Designing a minibinder against a Bacillota Fe-S hydro-lyase protein

The target was the Fe-S hydro-lyase tartrate dehydratase beta-type catalytic domain-containing protein from Bacillota.

Target sequence: MALYHINTKDIKAAAQTLNAGDTVYLSGIVYTSRDAAHKRIFELINKGAALPYDINGAVQYFAGPTPTPKGLAIGSCGPTTSSRMDVFSPKLLDMGLGAMIGKGPRSDEVCKAIVRNGSVYFCAVGGAGALASKCIKSCEVIAFSELGCESVKKLEFCEFPLTVAIDCHGGNLFK

Starting binder sequence: WSPEAVRRFYARLERRAEPWERIELRLMLQLFLDAKDREERREIVRAFAQMESEYVREFVRYLERILQ

Here is the predicted structure of the unmutated complex.
Amino acid sequence: MALYHINTKDIKAAAQTLNAGDTVYLSGIVYTSRDAAHKRIFELINKGAALPYDINGAVQYFAGPTPTPKGLAIGSCGPTTSSRMDVFSPKLLDMGLGAMIGKGPRSDEVCKAIVRNGSVYFCAVGGAGALASKCIKSCEVIAFSELGCESVKKLEFCEFPLTVAIDCHGGNLFK
Amino acid sequence: WSPEAVRRFYARLERRAEPWERIELRLMLQLFLDAKDREERREIVRAFAQMESEYVREFVRYLERILQ
């Protein structure tokens, strides 16, 4: 069980060295996206329209924020159930998505896409959500503001604690 | 308390826990060991005390005890 400090700008290179069970303190730019935001992104992809950010090398956080503020830059921002995004993730991974952050297991198709694309799936746990809010330096809505809490937000992480749940070498903590 | 003792307790829980519970236990262990002082450790334990997992709660109770 190894420990790394990684910046999202280096995520693709870093993913090659990560194994399931490792701990990562992640810093850098992360984009929130859950159910509705994923659907909107795919509408744009299907039309060939411009996307709100470059998927290649990006890190997605499947966040389910709550309305209760805690005196931080953003309210409670724990992960939502990642398997709801399983239908979307393989295509995004094939487009170069660098990593995903969520909770719970992923389908076999997503696991295969992680391996073939050299990506990684991190888990953030609910207990860590309150602690993790201290590790978010800034939050900006960058797309789909009409979705409210499900809008795409650009976050700046600072030493955000994560566990490598699925690596690109076939490691998987859920199995 | 010692890091080695905490790791041994964690290992006993990990062997019995479901895969998703192991992820929670691993993060709690790493945050606890990496914490700078006793107050930060208490903060970590409090955050995980809200979780429903039997094994996470057992680890919380152990960590609360050794921090007294």
């Amino acid at each position: 069980m190894a420990l790394y400090h990684i910046n999202t700008k280096d995520i693709k290179a870093a993913a090659q060295t990560l194994n399931a069970g490792d701990t990562v303190y992640l810093s850098g730019i992360v984009y929130t996206s859950r159910d509705a935001a994923h659907k909107r992104i795919f509408e744009l992809i299907n039309k060939g329209a411009a996307l709100p950010y470059d998927i290649n090398g990006a890190v997605q956080y499947f966040a389910g924020p709550t309305p209760t503020p805690k005196g931080l830059a953003i309210g409670s921002c724990g992960p939502t159930t990642s398997s709801r995004m399983d239908v979307f993730s393989p295509k995004l991974l094939d487009m170069g998505l660098g990593a995903m952050i969520g909770k719970g297991p992923r389908s076999d198709e997503v696991c295969k896409a992680i391996v073939r694309n050299g990506s990684v799936y991190f888990c953030a746990v609910g207990g860590a959500g309150a602690l993790a809010s201290k590790c978010i330096k800034s939050c900006e809505v960058i797309a789909f503001s009409e979705l409210g809490c499900e809008s795409v937000k650009k976050l700046e992480f600072c030493e955000f604690p994560l566990t490598v749940a699925i690596d690109c070498h076939g490691g998987n903590l859920f199995k | 308390w010692s890091p080695e003792a905490v790791r041994r307790f964690y290992a006993r829980l990990e062997r019995r826990a479901e895969p998703w519970e192991r992820i929670e236990l691993r993060l709690m262990l790493q945050l606890f060991l990496d914490a700078k002082d006793r107050e930060e450790r208490r903060e970590i334990v409090r955050a995980f005390a809200q979780m429903e997992s039997e094994y996470v709660r057992e680890f919380v109770r152990y960590l609360e005890r050794i921090l007294q």

All structures and effects on binding were computed, so they are presumably fair guesses but not measurements.

1. The starting design served as the first reference and received p.Pro19Leu/p.Ile44Met. Binder Pro19, in helix 2, rested on target Phe174, and binder Ile44, in helix 3, on target Leu131. Computed binding went down, and the pair was dropped. The binder could no longer be placed reliably on the target. Both replacements were nonpolar, so shape may have been the problem, but neither could be blamed individually.

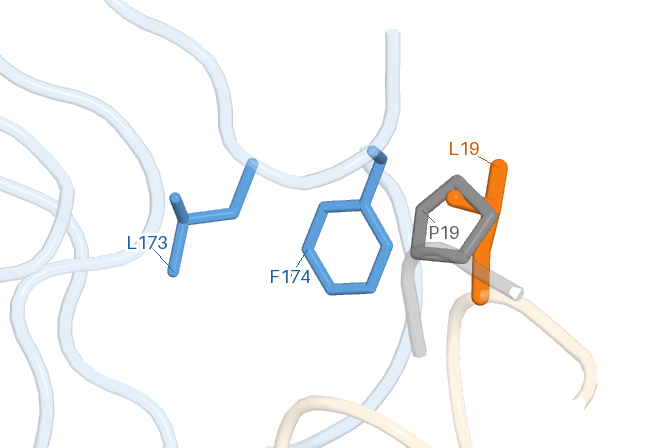
Binder p.Pro19Leu beside target Leu173 and Phe174, with the old side chain gray, the new one orange and target residues blue. Dashes in these pictures mark polar contacts in a single prediction; only those that persist from model to model count as bonds in the text.

2. In p.Leu29Asp/p.Ala47Met, the helix 2 leucine had only grazed target Met1, while the helix 3 alanine lay against target Leu131. Computed binding fell, leaving the reference unchanged. No dependable arrangement of the complex emerged. Methionine may have crowded a space suited to alanine, or aspartate, a poor helix former, may have unsettled helix 2.

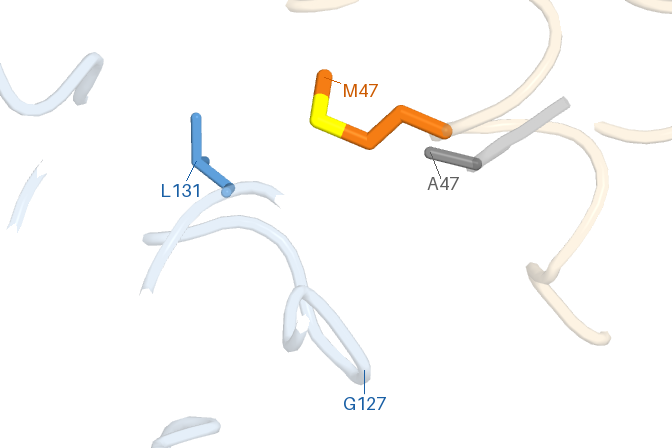
Binder p.Ala47Met with target Gly127 and Leu131.

3. This step combined p.Pro19Thr/p.Asp34His/p.Arg42Glu. In binder helix 2, Pro19 touched target Phe174 and Asp34 hydrogen-bonded to target Tyr25; Arg42, in helix 3, had no lasting partner. Computed binding went up, and this design became the reference. Thr19 kept the Phe174 contact, His34 settled against target Leu3, and binder Ile44 left target Leu131. The histidine ring's packing may have outweighed the lost hydrogen bond, although no mutation was tested alone.

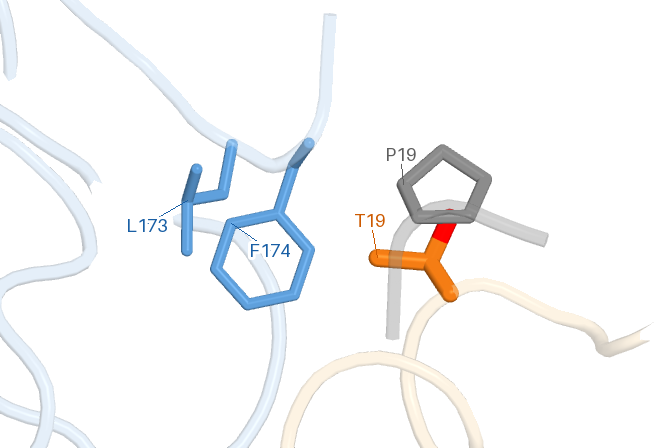
Binder p.Pro19Thr with target Leu173 and Phe174.

4. The mutation p.Leu27His replaced a helix 2 leucine that sat against target Val125. It lowered computed binding and was discarded. The histidine touched target Ala124, Val125 and Thr163, hydrogen-bonding to the threonine. Binder Glu24 exchanged its Val125 contact for a hydrogen bond to the backbone of target Gly126. The new bonds probably failed to repay the cost of taking a polar ring out of water.

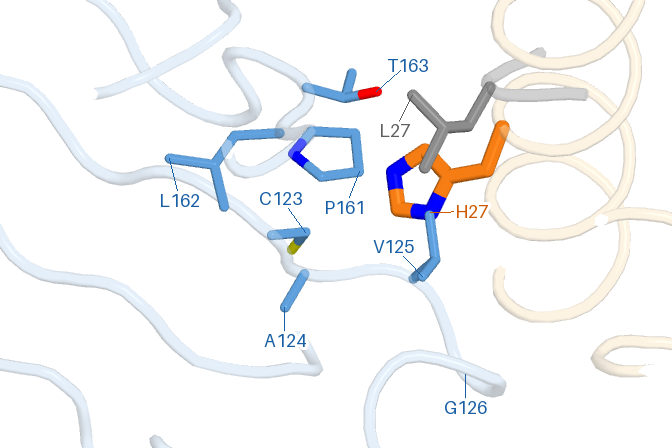
Binder p.Leu27His among target residues including Ala124, Val125 and Thr163.

5. In helix 3, p.Phe48Leu removed an aromatic ring that covered target Val125 and Ala128. Computed binding declined, so phenylalanine stayed. Leucine merely brushed those residues, and binder Glu43 stopped packing against target Leu131. The smaller side chain apparently lacked the reach to cover this nonpolar patch.

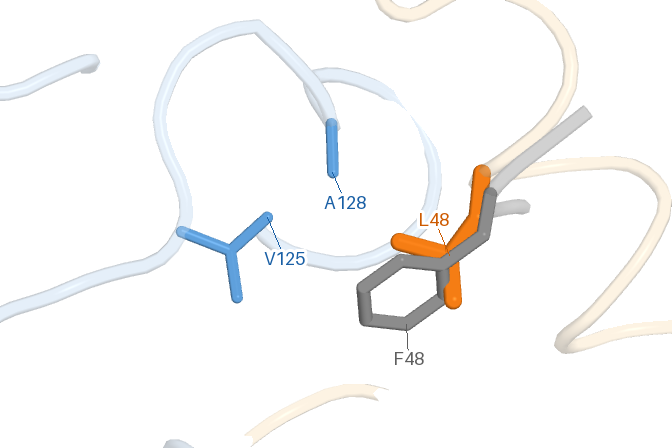
Binder p.Phe48Leu with target Val125 and Ala128.

6. Next, p.Met51Gln altered a binder loop residue lying against target Gly127. Computed binding held about level, and the reference kept methionine. Glutamine made the same contact, suggesting that this spot accepted a polar side chain of similar length.

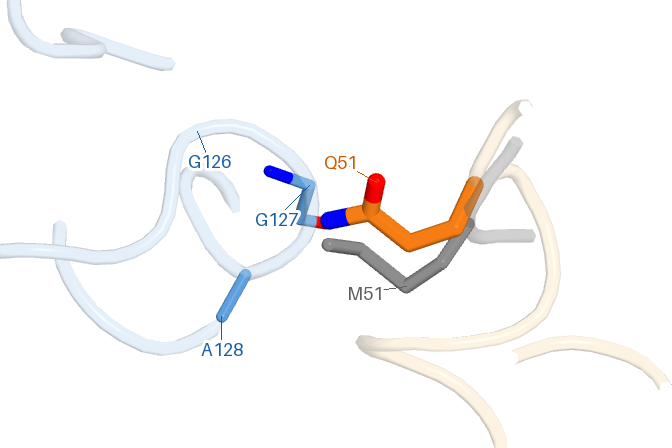
Binder p.Met51Gln with target Gly126, Gly127 and Ala128.

7. Both mutations in p.Glu24Gln/p.Arg26Leu lay in helix 2, where the glutamate contacted target Val125 and the arginine contacted target Met1 and Gly21. Together they raised computed binding and were carried forward. Those contacts persisted, and Gln24 added hydrogen bonds to the target backbone at Ala124 and Gly126. Binder Phe48 lost target Ala128, and binder Met51 lost target Gly127. An amide can donate hydrogen bonds where a carboxylate cannot, and leucine packs without bringing a charge, so either mutation could have helped.

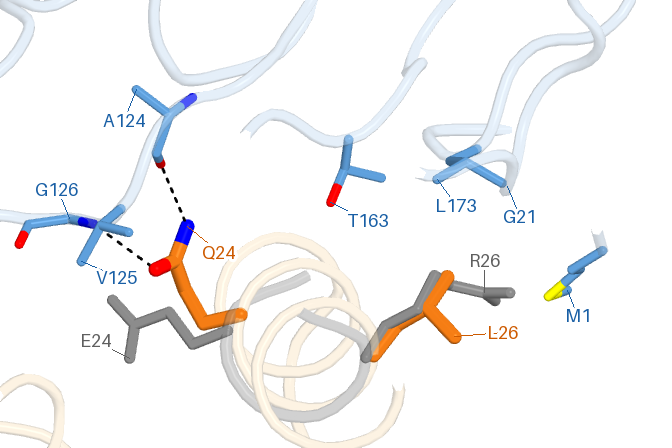
Binder p.Glu24Gln/p.Arg26Leu with target residues including Met1, Gly21, Ala124, Val125 and Gly126.

8. The pair p.Ile23Tyr/p.Gln24Leu changed neighbors in helix 2. Binder Ile23 nestled among target Cys123, Thr163, Leu173 and Phe174, while Gln24 had its backbone hydrogen bonds and touched target Val125. Computed binding dropped sharply, and neither mutation was kept. The binder's position became uncertain. Tyrosine was plausibly too bulky for the pocket, and leucine's side chain could not form glutamine's hydrogen bonds, but these effects were not separated.

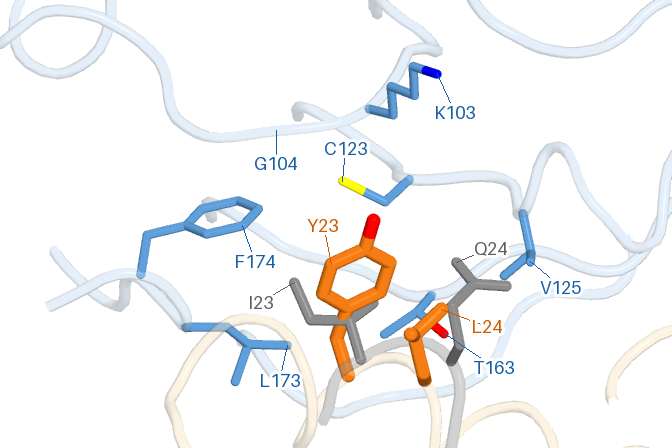
Binder p.Ile23Tyr/p.Gln24Leu with target residues including Cys123, Val125, Thr163, Leu173 and Phe174.

9. Helix 3 received p.Glu43Gln/p.Phe48Tyr. The glutamate had formed a salt bridge with target Lys134, and the phenylalanine had leaned on target Val125. Computed binding went down, and the reference stood. Gln43 found no stable partner, whereas Tyr48 still met Val125. Losing the charge pair was a likely cause, though placing a hydroxyl near nonpolar surface may also have cost something.

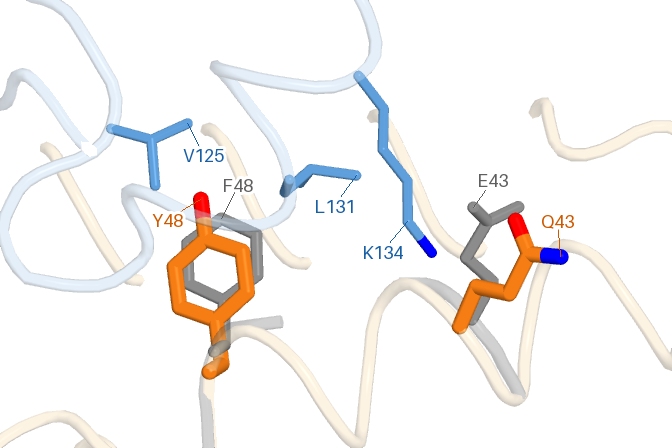
Binder p.Glu43Gln/p.Phe48Tyr with target Val125, Leu131 and Lys134.

10. With p.Ile23Val/p.Phe48Ile, smaller side chains replaced binder Ile23, in its pocket beside target Thr163, and binder Phe48, on target Val125. A large fall in computed binding followed, and the pair was set aside. Val23 retained target Cys123, Leu173 and Phe174 but missed Thr163; Ile48 still touched Val125. Binder Leu27 gained target Ala124, while binder Leu26 lost target Gly21. Nonpolar character alone seemed insufficient, with volume probably mattering at one or both positions.

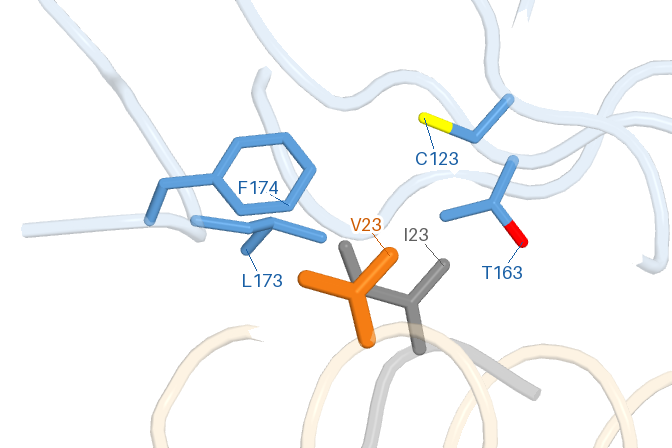
Binder p.Ile23Val with target Cys123, Thr163, Leu173 and Phe174.

11. The charge reversal p.Glu40Arg affected a helix 3 residue with no persistent target contact. Computed binding rose, giving a new reference. Arg40 only skimmed target Tyr25 and Leu131, too lightly to explain the gain. A more favorable distribution of charge was one possibility.

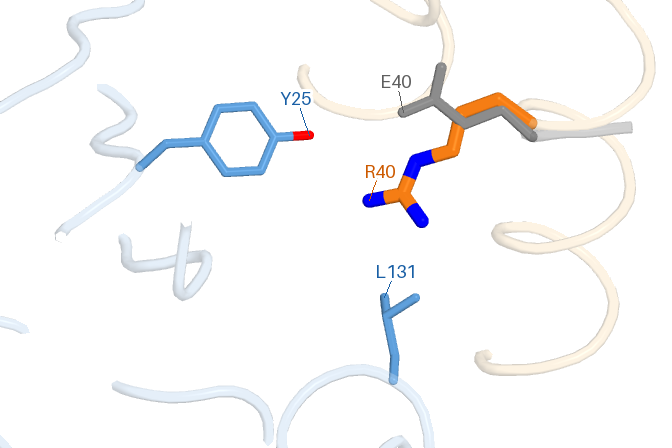
Binder p.Glu40Arg with target Tyr25 and Leu131.

12. This step applied p.Leu27His to the updated reference, in which the leucine contacted target Val125 and Pro161. Computed binding went down steeply, so leucine remained. Histidine kept those partners, reached target Leu162 and again hydrogen-bonded to target Thr163. As in step 4, extra contacts apparently could not compensate for a polar group in largely nonpolar surroundings.

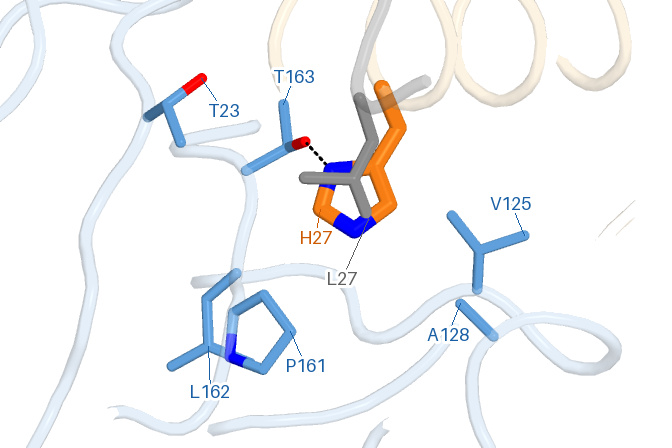
Binder p.Leu27His with target residues including Val125, Pro161, Leu162 and Thr163.

13. The mutations p.Val45Ala/p.Val60Ala shortened side chains in helices 3 and 4, neither in regular contact with the target. Computed binding went up, and both entered the reference. The alanines made no lasting target contacts either, so the interface offered no explanation. Alanine favors helices more than valine does, and one or both may have helped the binder hold its shape.

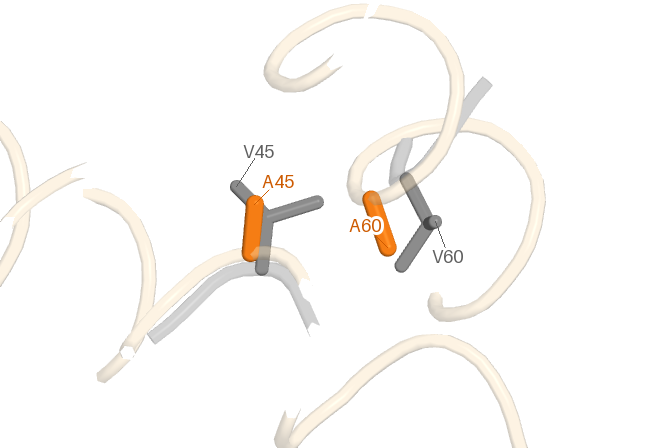
Binder p.Val45Ala/p.Val60Ala, with no target residue near enough to be drawn.

14. In helix 2, p.Leu27Ile/p.Leu31Gly replaced one leucine resting on target Val125 and another on target Tyr25 and Pro161. Computed binding plunged, and the reference was retained. The prediction gave no trustworthy placement of the binder. Glycine removed a packing side chain and may have loosened the helix, while isoleucine's branching near the backbone may have fitted poorly; their shares remained unknown.

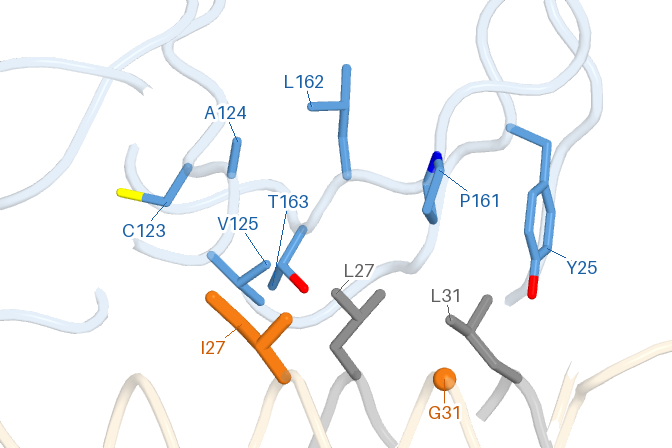
Binder p.Leu27Ile/p.Leu31Gly with target residues including Tyr25, Val125 and Pro161.

15. The combination p.Leu27His/p.Glu64Arg changed the leucine on target Val125 and a helix 4 glutamate without a steady target partner. It sent computed binding far down and was not adopted. His27 touched target Val125, Pro161 and Leu162 and hydrogen-bonded to target Thr163, which binder Ile23 no longer contacted. Arg64 did not engage the target. Steps 4 and 12 made histidine the likelier cause, although arginine could not be excluded.

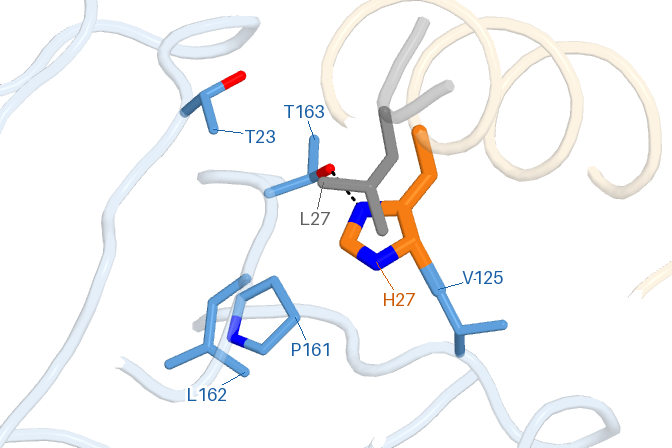
Binder p.Leu27His with target Thr23, Val125, Pro161, Leu162 and Thr163.

The best design came from step 13, with computed binding far above that of the start and a confidently predicted interface. It carried p.Pro19Thr/p.Glu24Gln/p.Arg26Leu/p.Asp34His/p.Glu40Arg/p.Arg42Glu/p.Val45Ala/p.Val60Ala.

Final binder sequence: WSPEAVRRFYARLERRAETWERIQLLLMLQLFLHAKDRERREEIARAFAQMESEYVREFARYLERILQ

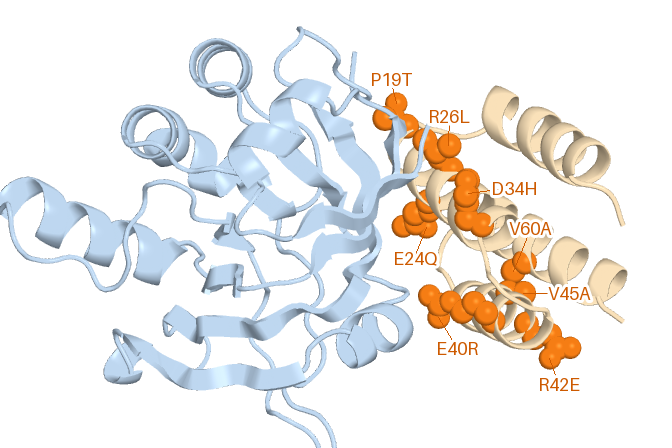
The whole final complex, with the target pale blue, the binder pale orange and side chains that differ from the start as orange spheres.

The predictions favored a largely nonpolar face on binder helix 2: Ile23 in the pocket formed by target Cys123, Thr163, Leu173 and Phe174, Leu27 on target Val125, and Leu31 on target Tyr25 and Pro161. Around these, the favored design had Thr19, Gln24, Leu26 and His34, each introduced only alongside other mutations. Gln24 ended up against target Val125 without the backbone hydrogen bonds of step 7, so those bonds may not have been essential.

On binder helix 3, the predictions favored an aromatic Phe48 over target Val125, Ala128 and Leu131, and, less certainly, a small Ala47 against target Leu131 and an acidic Glu43 opposite target Lys134. Binder Arg40 at the rim and the Ala45/Ala60 pair raised computed binding with little or no direct contact, while loop position 51 tolerated glutamine. The clearest things to avoid were histidine at binder position 27, despite its hydrogen bond, and leucine at 48. Combinations that resized Ile23, removed the Leu31 side chain, enlarged Ala47 or neutralized Glu43 also lowered predicted binding.